A phenylalanine sat on a strand of our target, a DUF6916 domain-containing protein from Burkholderiaceae, with side chains from both strands of a 68-residue minibinder gathered around its ring. Let's see what happened as that binder was altered. All the structures and binding effects here were computed, not measured.

The target sequence: MSVLPTHDELVQLLGQVLTIETADEAALPLTQTRLTDAPAGLPMDSSYDCYLAHFELPANVRLPQDTYRFRVPDGRHWLLFVSPTRPLASGAGTLCAVIHRKKSDDQAATGLATPHA

The starting binder: SRVYRIEFEKVDKKSPKYKKVAKKVQKALKKIPGLEDFDFDEFYDALGLDEDYDEDYTLALNIEVDDD

That phenylalanine was the target's F81. Beside it, the binder's second strand paired with a target strand, backbone to backbone, at target V98, H100 and K102. A binder loop and helix covered a neighboring patch around target L42, M44 and Y48. Each mutant was made from the running best and compared with it, beginning with this starting design.

The first mutant, A60R, changed the binder's second strand and was predicted to bind far worse. The alanine had nestled against target F81 and V82 while its backbone hydrogen-bonded to S83 and V98. With arginine, the binder could not be placed reliably on the target. Presumably a spot that suited a methyl group had no room for a long, charged side chain.

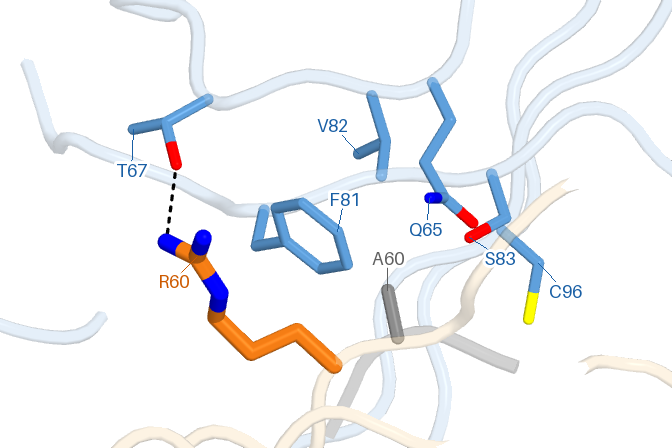
A60R near target F81, V82 and S83, with the old side chain in gray, the new one in orange and target residues in blue. These views use one predicted model apiece and draw its polar contacts as dashes; the description keeps to bonds found in a majority of the models.

With proline there, A60P, the modelled interaction got weaker. The ring touched target F81, V82, S83 and C96, and the backbone bond to V98 survived, but the one to S83 disappeared. Proline is bulkier than alanine and has no backbone NH to donate, and either feature may have disturbed the close fit.

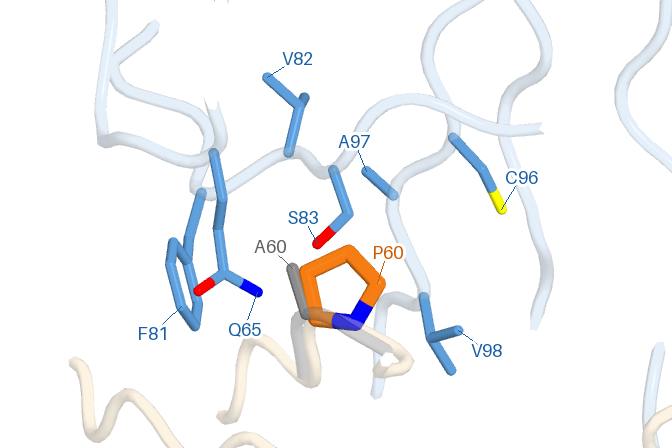
A60P beside target F81, V82, S83, C96 and V98.

Farther along that strand came N62W, and the modelled interface deteriorated sharply. The asparagine had lain among target L4, F81 and I99, its side chain hydrogen-bonding to the backbone of F81 and V98. No trustworthy complex emerged for tryptophan. Its large, rigid rings probably could neither fit that space nor reproduce those bonds.

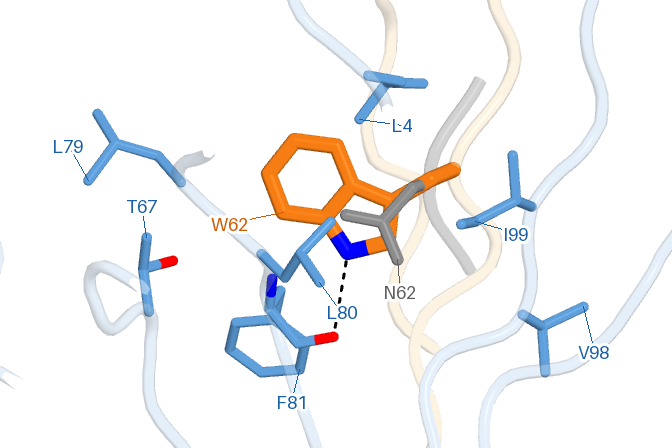
N62W among target L4, F81, V98 and I99.

Methionine is slimmer and more flexible. N62M was also predicted to bind far worse, again without a dependable bound arrangement to inspect. A greasy side chain might seem at home beside target L4, F81 and I99, but methionine is longer than asparagine and lacks the amide that had engaged the target's backbone.

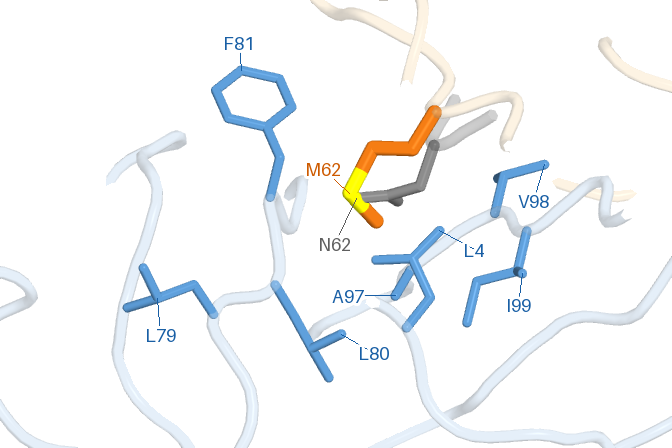
N62M with target L4, L80, F81 and I99.

N62I, a shorter, branched substitution, was computed to be strongly unfavorable. Here too the binder's placement was uncertain, so there were no new contacts to interpret. Isoleucine is nearer to asparagine in length, which suggested that compactness was not enough, and that the site depended on asparagine's particular shape and polarity.

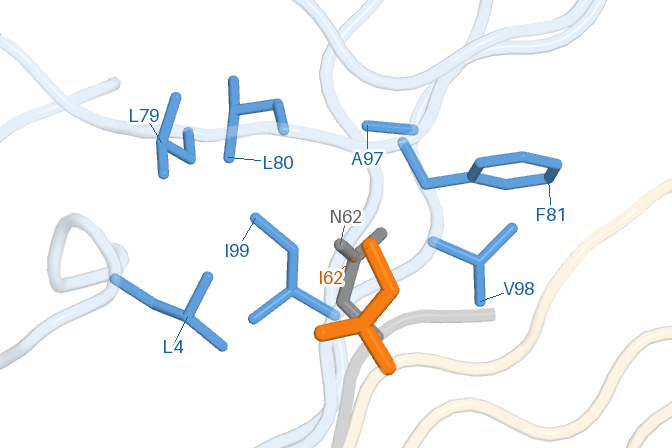
N62I next to target L4, F81, A97 and V98.

On the binder's first strand, R5M left predicted binding about the same. Arginine had rested against target F81, and methionine did likewise while also reaching T67. Both offer a long nonpolar stretch to an aromatic ring, which may be why the charge seemed dispensable. The substitution was not kept.

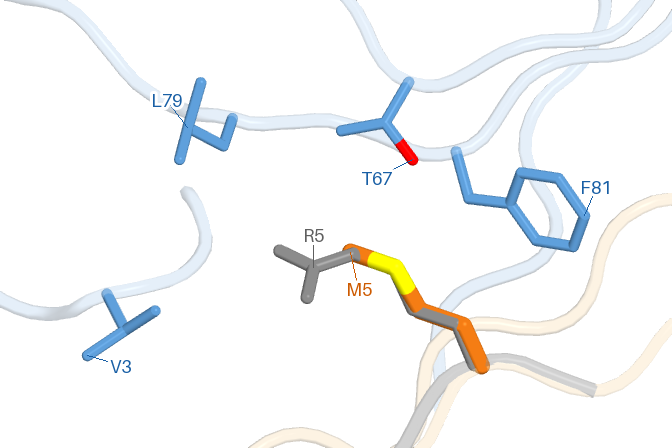
R5M beside target T67 and F81.

Y57D, in the loop leading into the binder's second strand, made no appreciable difference to the modelled interaction. Tyrosine had leaned on target T85, whereas aspartate only grazed T85 and R86 and formed no salt bridge with that arginine. The ring's contact apparently contributed little, and the starting design remained the running best.

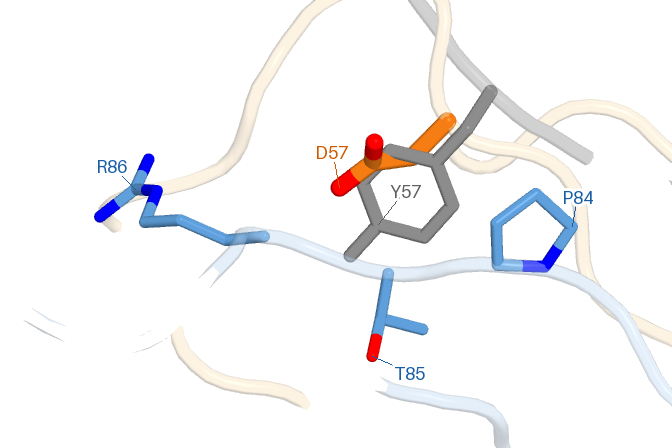
Y57D near target P84, T85 and R86.

In the binder's second helix, A46S was predicted to boost binding. Alanine had simply touched target L42. Serine preserved that contact, added one with G41 and hydrogen-bonded to the backbone of L42. Loops often leave backbone groups unpaired, and a small hydroxyl can satisfy one with little added bulk, a plausible source of the gain. Elsewhere, binder R5 met target T67, and binder F43 met target V98. This mutant became the running best.

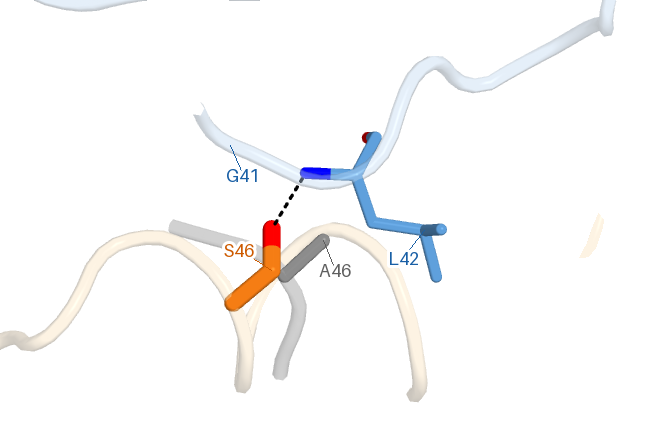
A46S alongside target G41 and L42.

With A46S carried forward, V3A on the binder's first strand was predicted to diminish binding. The binder's valine had packed against the target's own V3 and L4, and alanine reached only the former. Binder I63 picked up target M44, but binder F43 lost it, and binder R5 parted from target T67. Trimming the valine probably loosened a small hydrophobic cluster at the target's N-terminus.

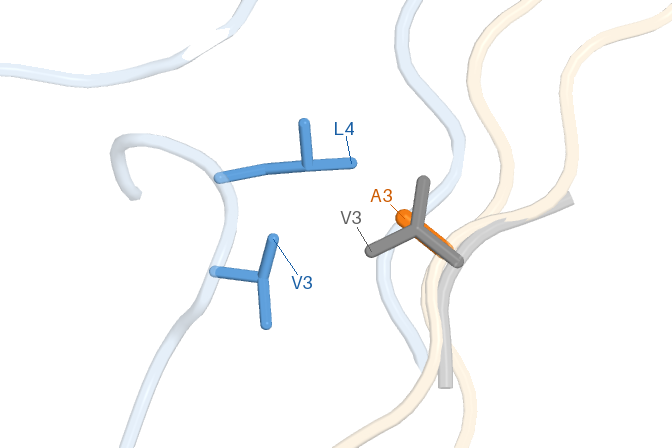
The binder's V3A facing the target's V3 and L4.

Back on the second strand, E64F made the modelled interaction weaker. Glutamate had formed a salt bridge with target R101 and hydrogen bonds to S2 and the backbone of V3 and L4. Phenylalanine maintained the strand pairing with target H100 and K102 and lay against L4 and R101, but the side chain's polar links were gone. Packing alone seemed a poor replacement for a carboxylate among so many hydrogen-bond donors.

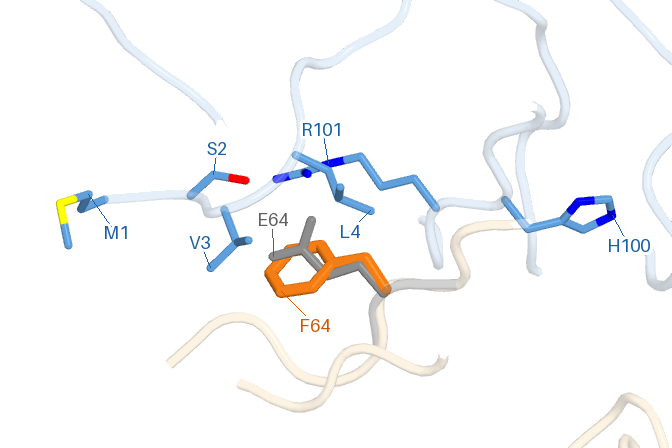
E64F among target S2, V3, L4 and R101.

Next door, I63E was predicted to bind far worse. Glutamate still touched target H100, as isoleucine had, yet the whole binder shifted. Binder V3 left target V3 and L4 for F81, binder R5 lost target T67, and binder P33 made new contacts with target Y48 and H100. One reading is that a charge was costly in this partly covered spot, and the complex rearranged to accommodate it. Notice how little the mutated residue's own contact revealed.

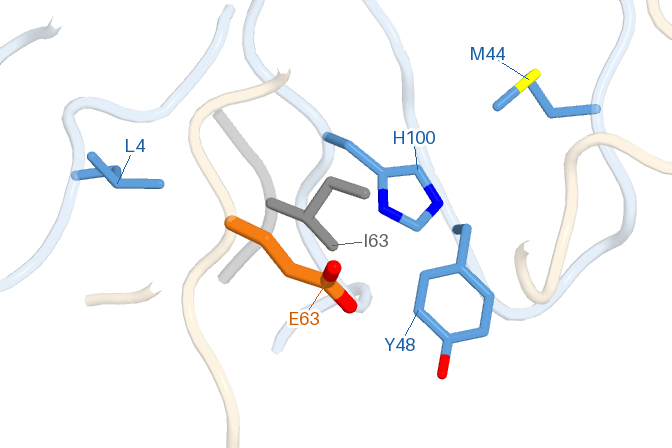
I63E with target M44, Y48 and H100.

N62Q retained the amide at binder position 62 and lengthened its stalk by one carbon. The modelled interface deteriorated greatly. Glutamine still hydrogen-bonded to the backbone of target F81 and V98, but no longer packed against I99. Meanwhile, binder R5 lost target T67 and F81, and binder E7 lost F81 too. Making the same bonds with a longer side chain probably pried the neighbors away, so reach appeared to matter as well as chemistry.

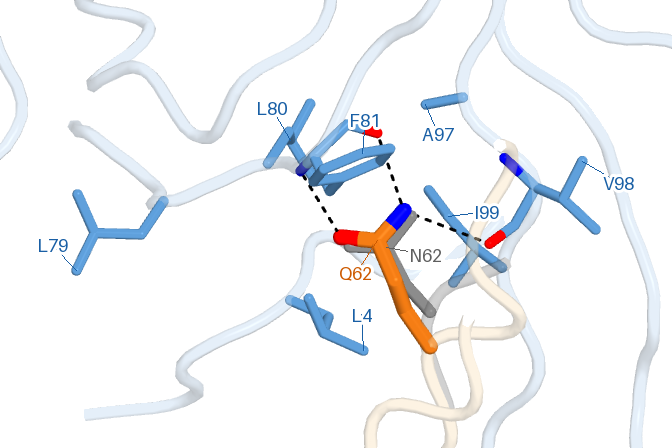
N62Q amid target L4, F81, V98 and I99.

In the binder's tail, D66Y was computed to be unfavorable. Aspartate had only brushed target K102, K103 and S104, whereas tyrosine packed against R101 and hydrogen-bonded to it. Binder R5 did lose target T67, but the contacts did not clearly explain the decline.

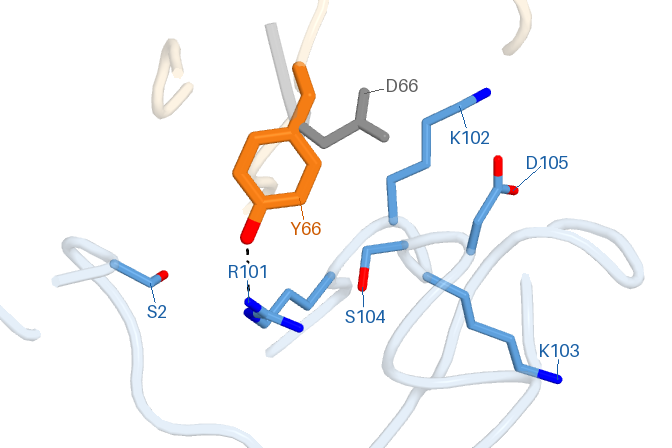
D66Y near target R101, K102, K103 and S104.

Reversing the charge there, with D66K, left the modelled interaction essentially unchanged. Lysine skimmed target K102, S104 and D105, as loosely engaged as aspartate had been. Both side chains probably faced mostly water. The running best still carried A46S alone.

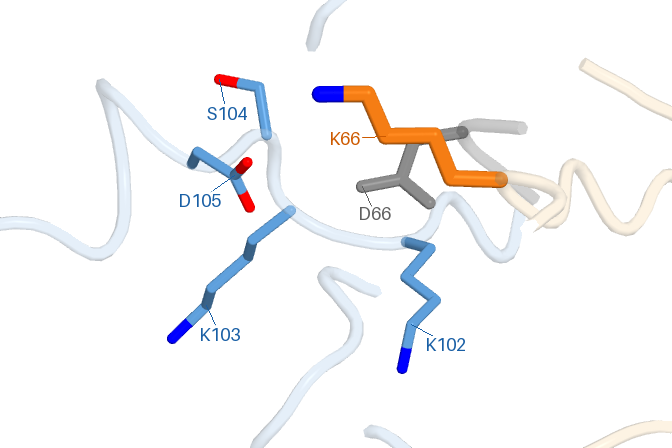
D66K near target K102, S104 and D105.

Then came L35M, in the loop before the binder's second helix, and this mutant was predicted to bind far better. Leucine had packed against target M44 and Y48, and methionine held both while extending to H100. Binder F38 also reached H100, binder A60 settled against target S83, and binder R5 traded packing on target T67 for a hydrogen bond. In exchange, binder L29 lost target M44, and binder P33 lost its backbone bond to target Y48. Methionine is unbranched and flexible, with a sulfur that sits well against aromatic rings, so it may have followed this surface more closely. The running best was now L35M+A46S.

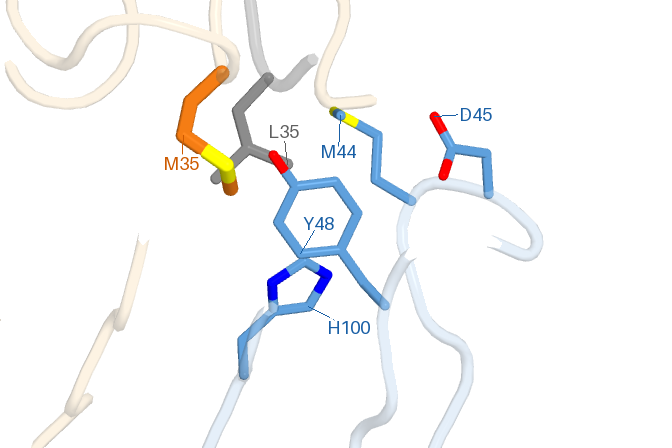
L35M beside target M44, Y48 and H100.

On that background, E7P in the binder's first strand made the modelled interaction much weaker. Glutamate had hydrogen-bonded to target Q65 and lain against both Q65 and F81, while proline touched only F81. Farther away, binder M35 lost target H100, and binder D66 lost a salt bridge that it made with target K102 in the running best. Proline fits poorly within strands, so a backbone distortion may have compounded the local loss.

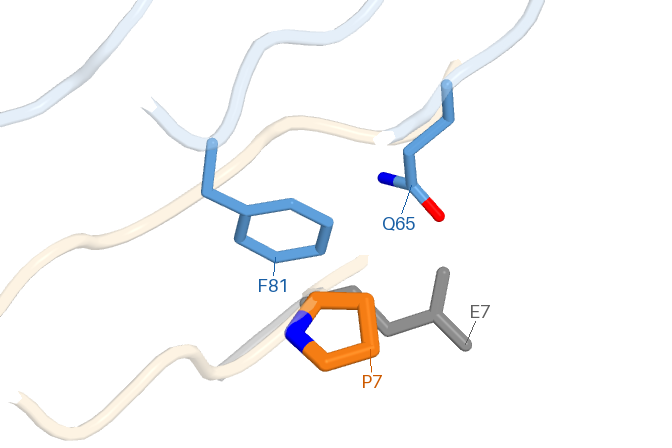
E7P next to target Q65 and F81.

E42K, a charge reversal on the binder's second helix, was computed to be roughly neutral. Glutamate had scarcely reached target L42, and lysine packed against it. That added contact, probably peripheral, brought no clear benefit, and the substitution was not carried forward.

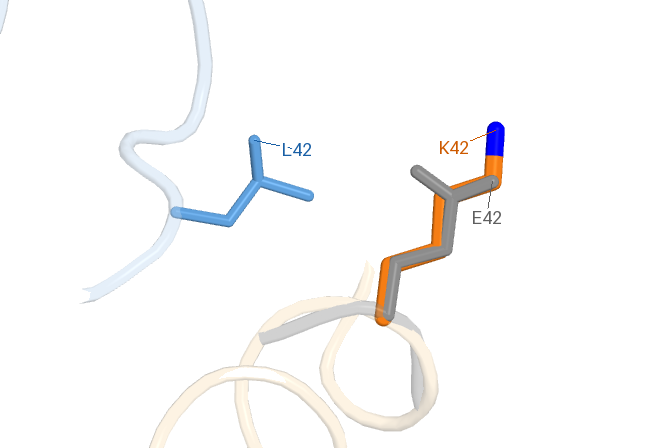
The binder's E42K opposite the target's L42.

A60V added two methyl groups on the binder's second strand and was predicted to bind worse. Valine retained target F81, V82 and the backbone bond to V98, but touched Q65 in place of S83. Binder L59 and D66 gained packing with target C96 and K102, respectively, while binder R5 lost its hydrogen bond to target T67. As with arginine and proline, the likeliest explanation was too little room for anything larger than alanine.

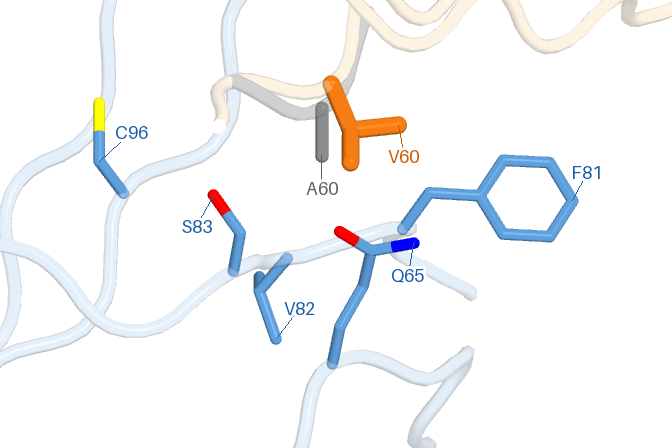
A60V among target Q65, F81, V82 and S83.

The best design overall was therefore L35M+A46S, which had a confidently modelled interface and was predicted to bind far better than the start.

Its sequence: SRVYRIEFEKVDKKSPKYKKVAKKVQKALKKIPGMEDFDFDEFYDSLGLDEDYDEDYTLALNIEVDDD

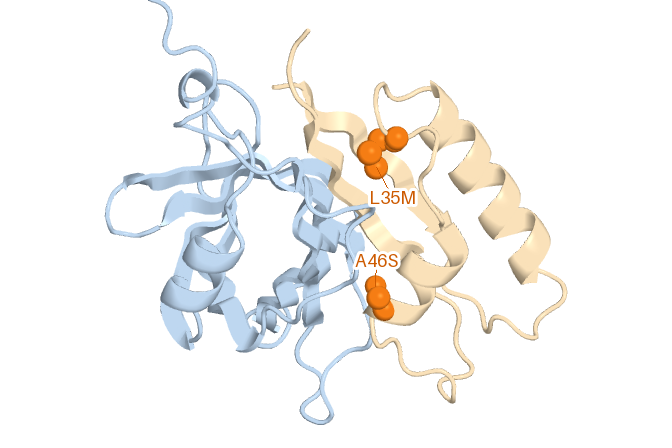
The whole final complex, with the target in pale blue, the binder in pale orange and the L35M and A46S side chains as orange spheres.

So what did this target want from a binder? The predictions favored a strand paired with target V98, H100 and K102 and carrying closely fitted side chains. On the binder, that meant a small alanine at 60, asparagine specifically at 62, a nonpolar isoleucine over a charged glutamate at 63, and a glutamate at 64 to engage target R101 and the N-terminus. On the neighboring binder strand, they favored valine at 3 to cover target V3 and L4, and glutamate at 7 to meet target Q65.

The predicted gains lay beside those strands: a flexible methionine at binder position 35, spanning target M44, Y48 and H100, and a small hydroxyl at binder position 46, bonding to the backbone of target L42. Binder positions 5, 42 and 57 tolerated the substitutions tried, and 66 accepted lysine but not tyrosine. What the predictions argued against was adding bulk at binder positions 60 or 62, trimming 3, charging 63, trading the carboxylate at 64 for an aromatic ring, or putting proline into either strand.